The target was a DUF961 family protein from Staphylococcus. Its modelled binding site lay mostly across strands and loops, on a surface where charged side chains mixed with exposed hydrophobic ones.

Target sequence: MDLVVDFEKTFGEINFLGKEEKEVTKPTSDGGYTKTGEKFYKYTLASEVTGKDIVVKCDKEHEFKRFEPVKLVNGTVKPYVQNSGNFSMVNFSINAEDITSAGASSVDSVPNSKSQSK

Starting antibody Fv: VH: QVHLVQSGSELKKPGASVKVSCKASGYNFSRGSIKWVRQAPGQGLEWMGWIQVIFGQPAYAQGFTGRFVFSLDTSVDTAFLEISSLKTEDTGIYYCATRLLRRRRRRPGPLELFDVWGRGTLVTVSS VL: QSVLTQPPSASGTPGQSVNISCSGSSSISGLNSFYWYQQLPGTAPKLLIYRDDVRSSGVPDRFSGSKSDTSASLAISGLRSEDEADYYCATTDAELNRWLFGGGTKLTVL

Predicted complex (target, then binder):
């Protein structure tokens, strides 16, 4: 069950730190996994309120500058059990339909952009 | 301004228990987390785990899932580490720490990290 | 503990430069962030570098951090006698909420 969470109150301002491309897998009936060829992305973001980095999964690829403020679009939280030897704990997976820039003053330049000198 | 004040040194015999306190001030404790770190004499730093205050759920590093208990008293902004059935190899300094991300300037810019440590609590376990 | 490997010791003379390495095992991803701590004798650890290369407030610019893939390095230029300390790299896995320390490096300034 996906939980709907007030992300702004929970995490505050979030800043981009990095992303990693992943391939979607499906479990098989014998307890293994098979790759599907579909891609998603794990975004590592700094959270103002919690003082921690969080990981957000999103199917859409974006290029953000390091430390750029971002916002989650339709974020959800999915609880899961994390096993470590004889120990189990509840952890949380965060998903978003999209991630967009939340820059305070940035309106991107015209569509016909070119690299600037310097 | 942000402080973590730890309880004083403890001298214990094997088989006893100890409870170390870590009192926080100067920030919103309920939204933060407390991390616990052990350092045995002459040894390096070891993450024991952490507790996120808002959820009250501790997470223990591998090797710390038995005799070690993290707890909270949010009425006095205090975290606790309890070690039961003490062994001589539990001798060491136990630190609490917290991490805050804050914008120091009012203008746009990256969040700055403030890493705050208690001074440590020496626990000595000897027969 | 063996996940992050540091040399057990390093040395230099005043004014010299030194690098302290931190090699991550294959379990470290490229998204792990690296941190560097200084521990002076009898004191709590102090954060020098966070998020690979950002100096903590009040840390002189002669301390610098870098990351290459799954490894990190701390550079100290213009060594001073007060730099004699233990230095720890650390990394975080934000998804699994795990923190790992390297074994530490004892820096001697001769």
């Amino acid at each position: 069950m996906d939980l709907v969470v007030d992300f702004e109150k929970t995490f505050g301002e979030i800043n981009f730190l990095g992303k990693e491309e992943k391939e979607v897998t499906k479990p098989t009936s014998d307890g293994g996994y098979t790759k599907t060829g579909e891609k998603f992305y794990k975004y590592t973001l700094a959270s103002e309120v919690t003082g921690k980095d969080i990981v957000v999964k999103c199917d859409k690829e974006h290029e953000f500058k390091r430390f750029e403020p971002v916002k989650l679009v339709n974020g959800t939280v999915k609880p899961y059990v994390q096993n470590s030897g004889n120990f189990s704990m509840v952890n949380f997976s965060i998903n978003a339909e999209d991630i967009t820039s939340a820059g305070a003053s940035s309106v991107d330049s015209v569509p016909n952009s070119k690299s600037q000198s310097k | 301004q942000v402080h973590l004040v730890q309880s004083g040194s403890e001298l214990k015999k094997p088989g006893a228990s100890v409870k170390v306190s870590c009192k926080a001030s100067g920030y919103n404790f309920s939204r933060g987390s407390i991390k616990w770190v052990r350092q045995a004499p002459g040894q390096g730093l070891e993450w024991m785990g952490w507790i996120q205050v808002i959820f009250g759920q501790p997470a223990y590093a591998q090797g710390f899932t038995g005799r070690f208990v993290f707890s909270l008293d949010t009425s006095v902004d205090t975290a606790f580490l309890e070690i039961s059935s003490l062994k001589t190899e539990d001798t060491g300094i136990y630190y609490c720490a917290t991490r805050l991300l804050r914008r120091r300037r009012r203008r746009p810019g990256p969040l700055e990290l403030f890493d705050v440590w208690g001074r440590g609590t020496l626990v000595t376990v000897s027969s | 503990q063996s996940v992050l490997t540091q040399p057990p010791s390093a040395s230099g003379t005043p004014g010299q430069s030194v690098n302290i390495s931190c090699s991550g095992s294959s379990s470290i991803s490229g998204l792990n962030s690296f941190y560097w701590y200084q521990q002076l004798p009898g004191t709590a650890p102090k954060l020098l570098i966070y998020r690979d290369d950002v100096r903590s407030s009040g840390v002189p610019d002669r301390f610098s951090g870098s990351k290459s893939d799954t490894s990190a390095s701390l550079a100290i230029s213009g060594l001073r006698s007060e730099d004699e300390a233990d230095y720890y790299c650390a990394t975080t896995d934000a998804e699994l909420n795990r923190w790992l320390f390297g074994g530490g490096t004892k820096l001697t300034v001769l």

Residues are numbered sequentially along each chain, not by an antibody scheme. All structures were computed, so every effect on binding is a prediction rather than a measurement.

At the start, heavy-chain Trp50 and Gln52 met target Lys52, while heavy-chain Pro110 and light-chain Arg51 lay against target Phe67. Heavy-chain Thr65 touched target Phe87, and light-chain Leu31 and Ala94 touched target Gly18 and Asp53, respectively. Each candidate was compared with its parent, the best design up to that point.

Think of light-chain Leu31→Glu as a neutral swap for predicted binding. In CDR-L1, leucine had rested on target Gly18, whereas glutamate lay against target Glu20, an unpromising partner for another acid. The pose shifted: heavy-chain Phe55 reached target Phe92 and the backbone of heavy-chain Leu111 hydrogen-bonded to target Asn15, but light-chain Arg51 left target Phe67. Gains and losses may have cancelled, and the parent stayed.

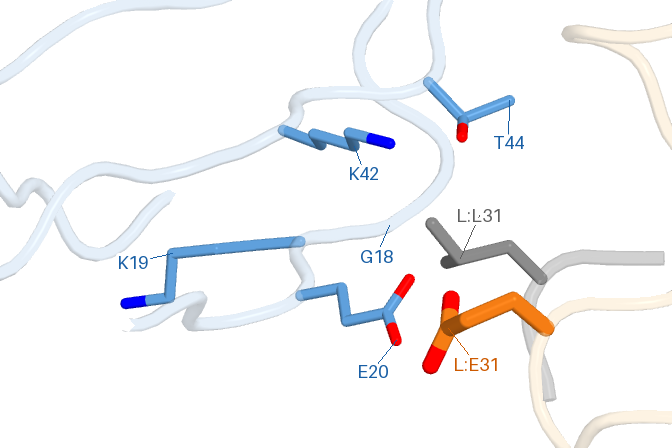
Light-chain Leu31→Glu, with the old side chain in gray, the new one in orange, and target Gly18, Lys19, Glu20, Lys42 and Thr44 in blue. In every panel, a dashed line is a polar contact in that particular model; the text counts only contacts that most of the models share.

On a quick pass, light-chain Thr92→Asp seemed to help predicted binding. This CDR-L3 threonine had only grazed target Asp53, and aspartate put a like charge beside it, so the local contact did not explain the gain. The benefit may have come from a shift in pose, which brought heavy-chain Phe55 onto target Phe92, heavy-chain Gln57 onto target Val90, and the heavy-chain Leu111 backbone into a hydrogen bond with target Asn15. This candidate became the parent.

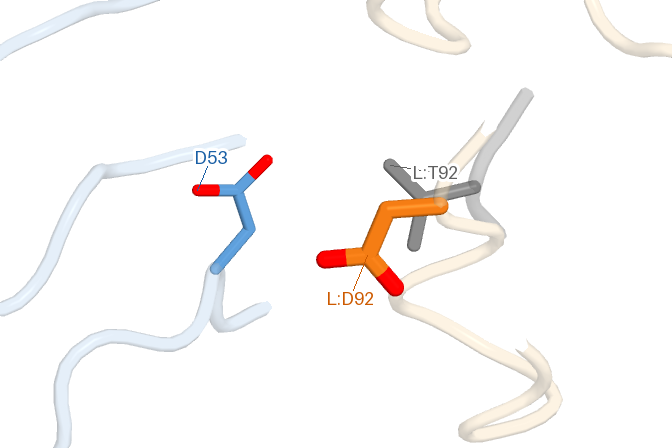
Light-chain Thr92→Asp, shown with target Asp53.

The light-chain Leu31→Thr variant showed better predicted binding. In the parent's pose, leucine lay along target Gly18, Lys19 and Glu20. Threonine kept that packing and added a hydrogen bond to target Thr44, while nearby light-chain Ser29 gained one to target Glu20. A compact side chain with a hydroxyl apparently suited these strands, offering a polar bond that leucine could not make without the charge that glutamate had brought. The swap was carried forward.

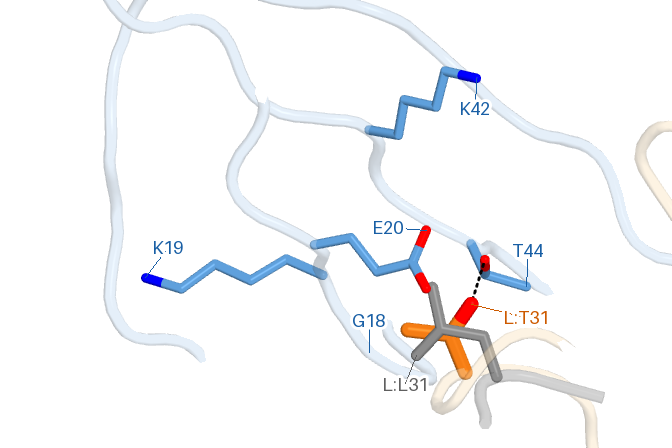
Light-chain Leu31→Thr, shown with target Gly18, Lys19, Glu20, Lys42 and Thr44.

Think of heavy-chain Gly109→Arg as a downgrade to modelled binding. The CDR-H3 glycine had made no lasting contact with the target, and arginine merely brushed target Asp108 without forming a salt bridge. Glycine permits backbone shapes that other residues resist, so the loop may have lost useful freedom for little return. The parent was kept.

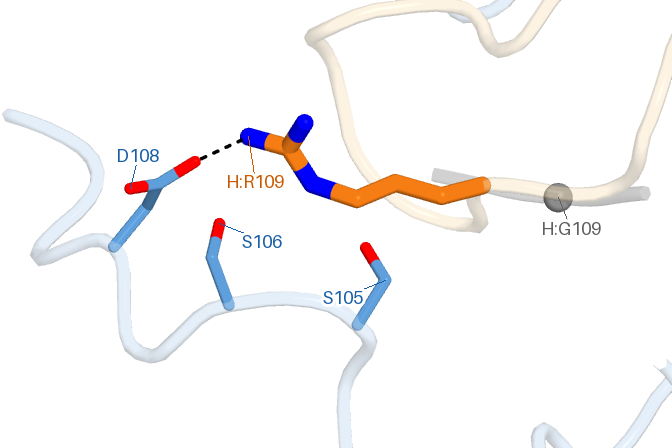
Heavy-chain Gly109→Arg with target Ser105, Ser106 and Asp108, the old binder laid onto the new pose.

At a glance, heavy-chain Gln52→Ser/light-chain Leu96→Ile seemed to hurt predicted binding. Shortening the CDR-H2 glutamine removed its faint contact with target Lys52. In CDR-L3, leucine had skimmed target Gln82, and isoleucine skimmed both that residue and target Asn91. Farther away, light-chain Ser29 lost its hydrogen bond to target Glu20, and light-chain Thr31 came off target Gly18 and Lys19. That loosening of CDR-L1 may explain the decline, but neither swap was tested alone. Both were dropped.

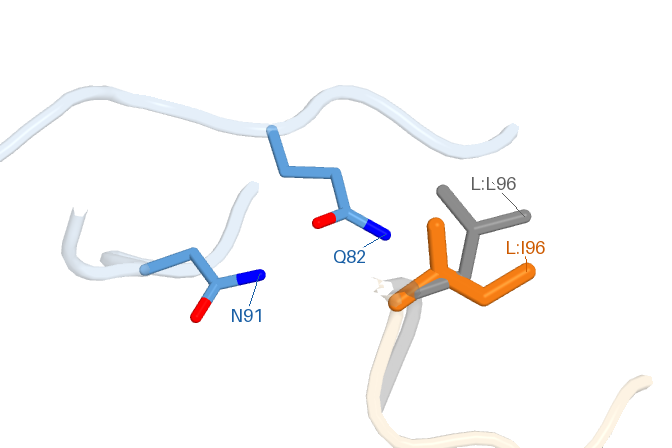
Light-chain Leu96→Ile, shown with target Gln82 and Asn91.

The heavy-chain Ala59→Ser/light-chain Asn97→Asp variant showed much poorer predicted binding. The CDR-H2 alanine and CDR-L3 asparagine had both pressed against target Met89, with the asparagine also hydrogen-bonded to target Lys52. Aspartate turned that bond into a salt bridge but left the methionine, which serine now hardly reached. Heavy-chain Thr65 also lost target Phe87. The more polar pair probably gave up hydrophobic packing worth more than the new salt bridge, though the blame could not be divided. The parent stood.

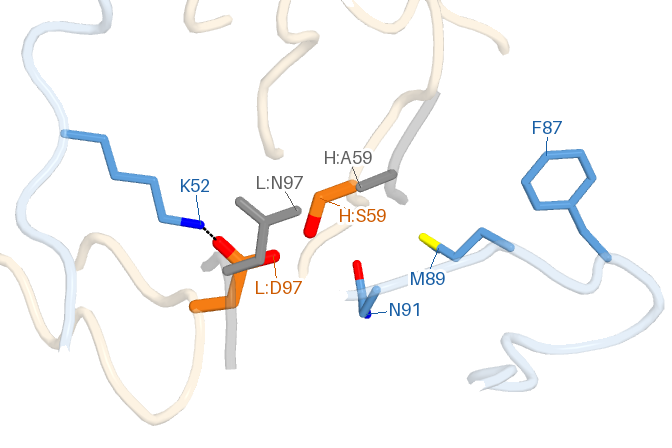
Heavy-chain Ala59→Ser/light-chain Asn97→Asp, shown with target Lys52, Phe87, Met89 and Asn91.

Think of heavy-chain Arg103→Phe as neutral for computed binding. The CDR-H3 arginine had formed salt bridges with target Glu13 and Glu48, and phenylalanine lay against both without pairing their charges. As the pose moved, light-chain Asp92 gained a salt bridge to target Lys52 and a hydrogen bond to the backbone of target Asp53. Meanwhile, heavy-chain Gln57, Tyr60 and Leu101 lost contacts with target Val90, Phe87 and Gly51, respectively. It looked like an even trade, and the parent kept its arginine.

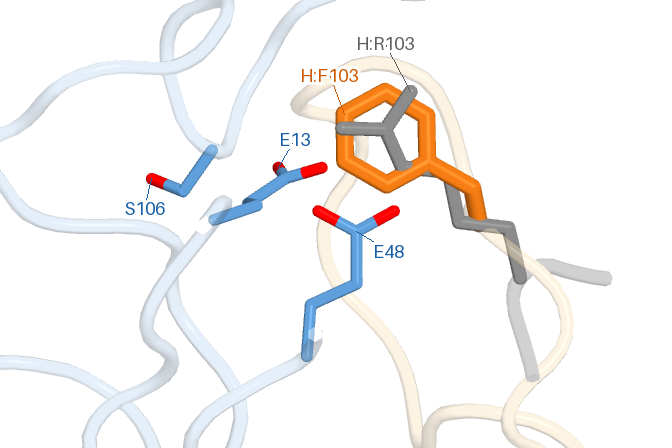
Heavy-chain Arg103→Phe, shown with target Glu13, Glu48 and Ser106.

On a quick pass, light-chain Asp92→Ser seemed to weaken predicted binding. Serine removed the like charge beside target Asp53 but found no stable contact of its own, and light-chain Thr31 lost its hydrogen bond to target Thr44. Relieving an apparent repulsion thus brought no reward, perhaps because aspartate helped set the pose on which other contacts relied. Aspartate stayed in the parent.

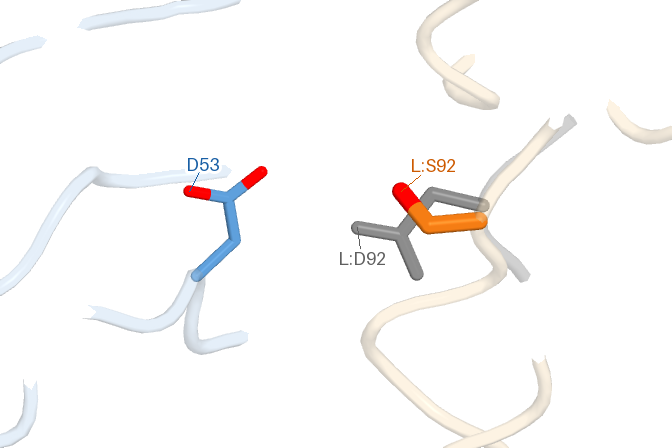
Light-chain Asp92→Ser, shown with target Asp53.

The heavy-chain Leu111→Lys/light-chain Val54→Phe variant showed better modelled binding. The CDR-H3 leucine had lain against target Asn15 and Glu48, bonding to the former through its backbone. Lysine also hydrogen-bonded to target Asn15 and added a salt bridge to target Glu13, a plausible match for this acidic patch. In CDR-L2, phenylalanine took over valine's contact with target Phe67, offering a broader, aromatic surface.

The pose shifted too. Light-chain Asp92 gained packing and a salt bridge with target Lys52, plus a hydrogen bond to the target Asp53 backbone, while heavy-chain Gln57, Ala59 and Tyr60 lost contacts with target Val90, Met89 and Phe87. Neither swap could be credited alone, and both passed into the new parent.

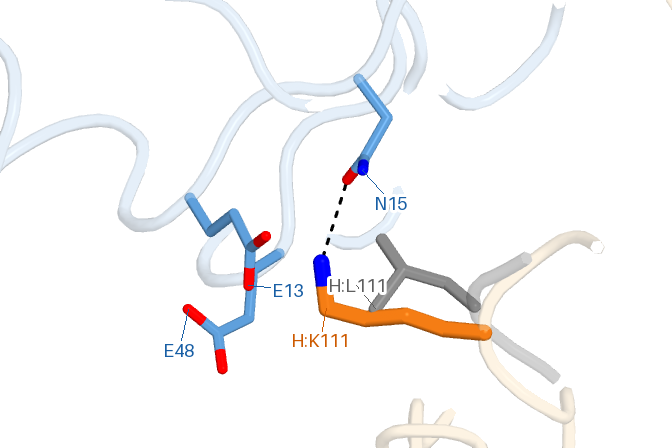
Heavy-chain Leu111→Lys, shown with target Glu13, Asn15 and Glu48.

Think of heavy-chain Pro110→Asp as a large downgrade to predicted binding. The CDR-H3 proline had sat against target Phe67, whereas aspartate only grazed target Ser113. In the altered pose, heavy-chain Arg103 and Lys111 both lost their salt bridges to target Glu13, and the lysine lost its bond to target Asn15. Contacts gained by heavy-chain Gln57, Pro58 and Ala59 with target Val90, Phe87 and Met89 did not compensate. Proline probably supplied both a nonpolar face and a loop shape that aimed the basic side chains. The swap was discarded.

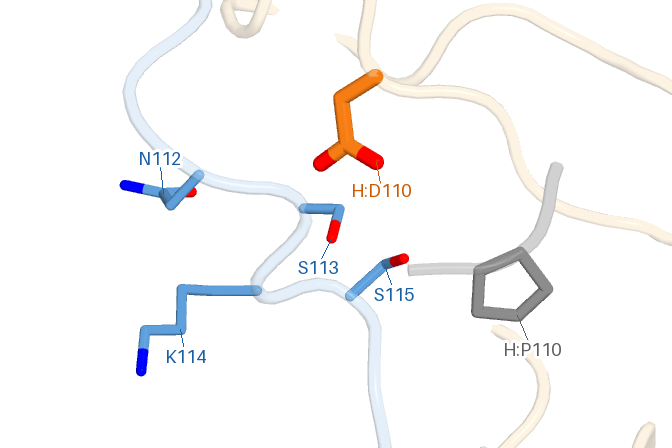
Heavy-chain Pro110→Asp with target Asn112, Ser113, Lys114 and Ser115, the old binder laid onto the new pose.

At first look, light-chain Tyr35→Val seemed to hurt computed binding. The CDR-L1 tyrosine had made only glancing contact with target Asp53, and valine made none that lasted. Yet the pose moved, breaking the heavy-chain Arg103 bridge to target Glu13, the heavy-chain Lys111 bond to target Asn15 and the packing of light-chain Asp92 against target Lys52. New contacts with target Met89, Phe87 and Arg66 did not make up the difference. The bulky ring may have braced the neighbouring loops, and the parent retained it.

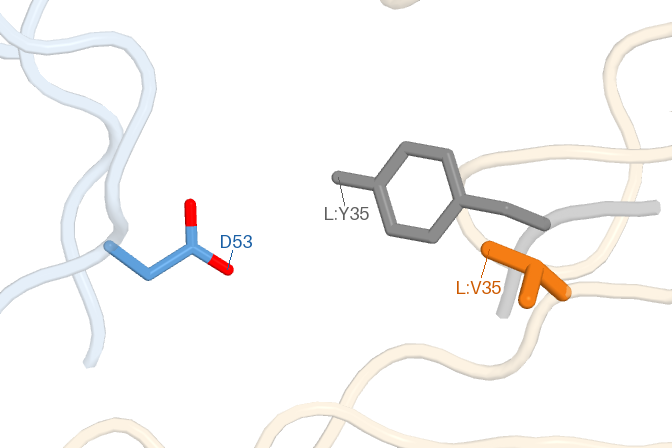
Light-chain Tyr35→Val, shown with target Asp53.

The light-chain Asp92→Ser variant, made this time from the newer parent, again showed poorer predicted binding. Here aspartate had a visible role, pairing with target Lys52 and bonding to the backbone of target Asp53 despite their like charges. Serine kept only a faint touch on target Asp53. Heavy-chain Arg103 and Lys111 also lost their bridges to target Glu13, and the lysine its bond to target Asn15, although light-chain Asp53 gained a bridge to target Arg66. The carboxylate appeared to be worth its nearby repulsion, and the parent was unchanged.

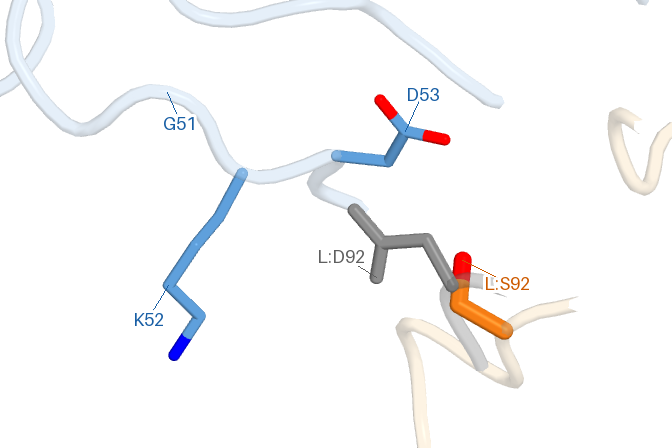
Light-chain Asp92→Ser, shown with target Gly51, Lys52 and Asp53.

Think of heavy-chain Arg107→Lys as leaving expected binding about the same. This CDR-H3 arginine had scarcely reached target Asp108, and lysine had no regular partner. With the charge preserved and only a marginal contact removed, there was probably little to lose. The swap was not carried forward.

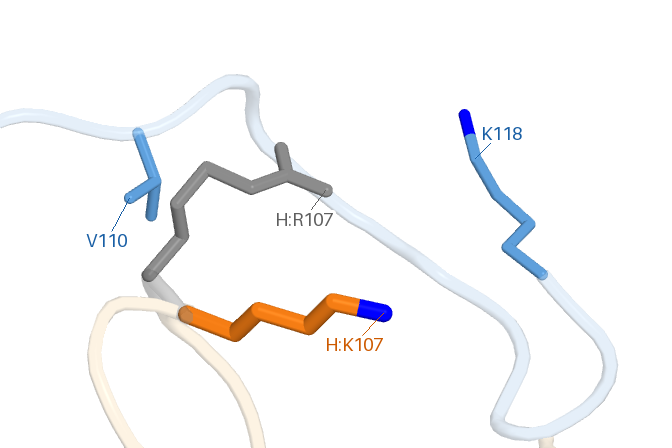
Heavy-chain Arg107→Lys, shown with target Val110 and Lys118.

On a quick pass, light-chain Asp53→Gly seemed to hurt predicted binding badly. The CDR-L2 aspartate had only brushed target Arg66, and losing that touch hardly explained so large a drop. However, the pose shifted, bringing light-chain Lys67 near the like charge of target Arg66. Heavy-chain Arg103 and Lys111 lost their bridges to target Glu13, along with the lysine's bond to target Asn15. Light-chain Ser33 gained a hydrogen bond to target Arg66 and heavy-chain Leu101 met target Gly51, to little avail. Glycine may have loosened the loop or upset the local charge balance. The parent was kept.

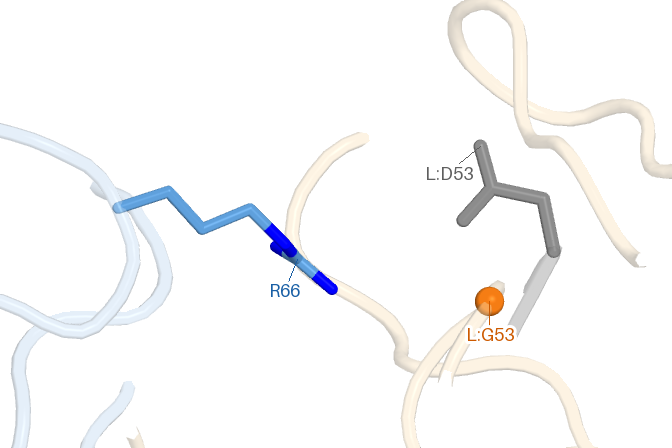
Light-chain Asp53→Gly, shown with target Arg66.

The best design overall carried heavy-chain Leu111→Lys and light-chain Leu31→Thr/Val54→Phe/Thr92→Asp. Its predicted binding was far better than that of the starting design, and its interface was modelled with confidence.

Final sequence: VH: QVHLVQSGSELKKPGASVKVSCKASGYNFSRGSIKWVRQAPGQGLEWMGWIQVIFGQPAYAQGFTGRFVFSLDTSVDTAFLEISSLKTEDTGIYYCATRLLRRRRRRPGPKELFDVWGRGTLVTVSS VL: QSVLTQPPSASGTPGQSVNISCSGSSSISGTNSFYWYQQLPGTAPKLLIYRDDFRSSGVPDRFSGSKSDTSASLAISGLRSEDEADYYCATDDAELNRWLFGGGTKLTVL

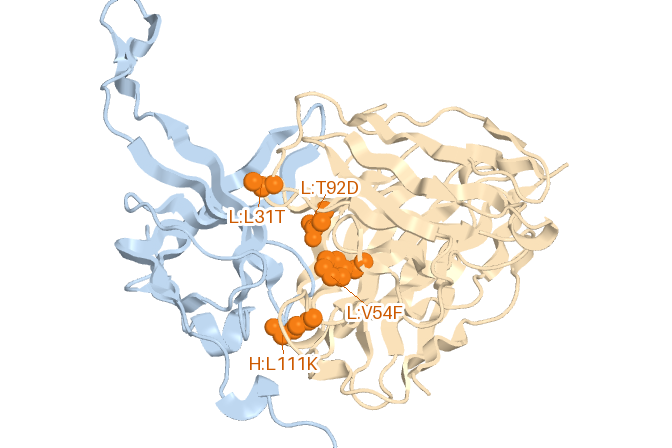
The whole final complex, with the target in pale blue, the binder in pale orange and the side chains that differ from the start as orange spheres.

Against this target, the predictions favored charges matched patch by patch. Basic side chains at heavy-chain 103 and 111 faced target Glu13, although phenylalanine was tolerated at 103 in an earlier parent. Acidic light-chain Asp92, Asp52 and Glu95 paired with target Lys52, Arg66 and Lys42, respectively, and light-chain Arg51 with target Asp53. Of those light-chain positions only 92 was varied, and aspartate beat both threonine and serine there. Light-chain 31 did best with a small hydroxyl-bearing residue that reached target Thr44. Target Phe67 was covered by the rings of heavy-chain Pro110 and light-chain Phe54, the latter tested only together with heavy-chain Lys111.

The predictions disfavored an acid at heavy-chain 110, arginine in place of heavy-chain Gly109, the more polar pair around target Met89, and heavy-chain Ser52 combined with light-chain Ile96. They also argued against trimming light-chain Tyr35 or Asp53, which hardly touched the target but appeared to support the pose that held CDR-H3 against target Glu13 and Asn15.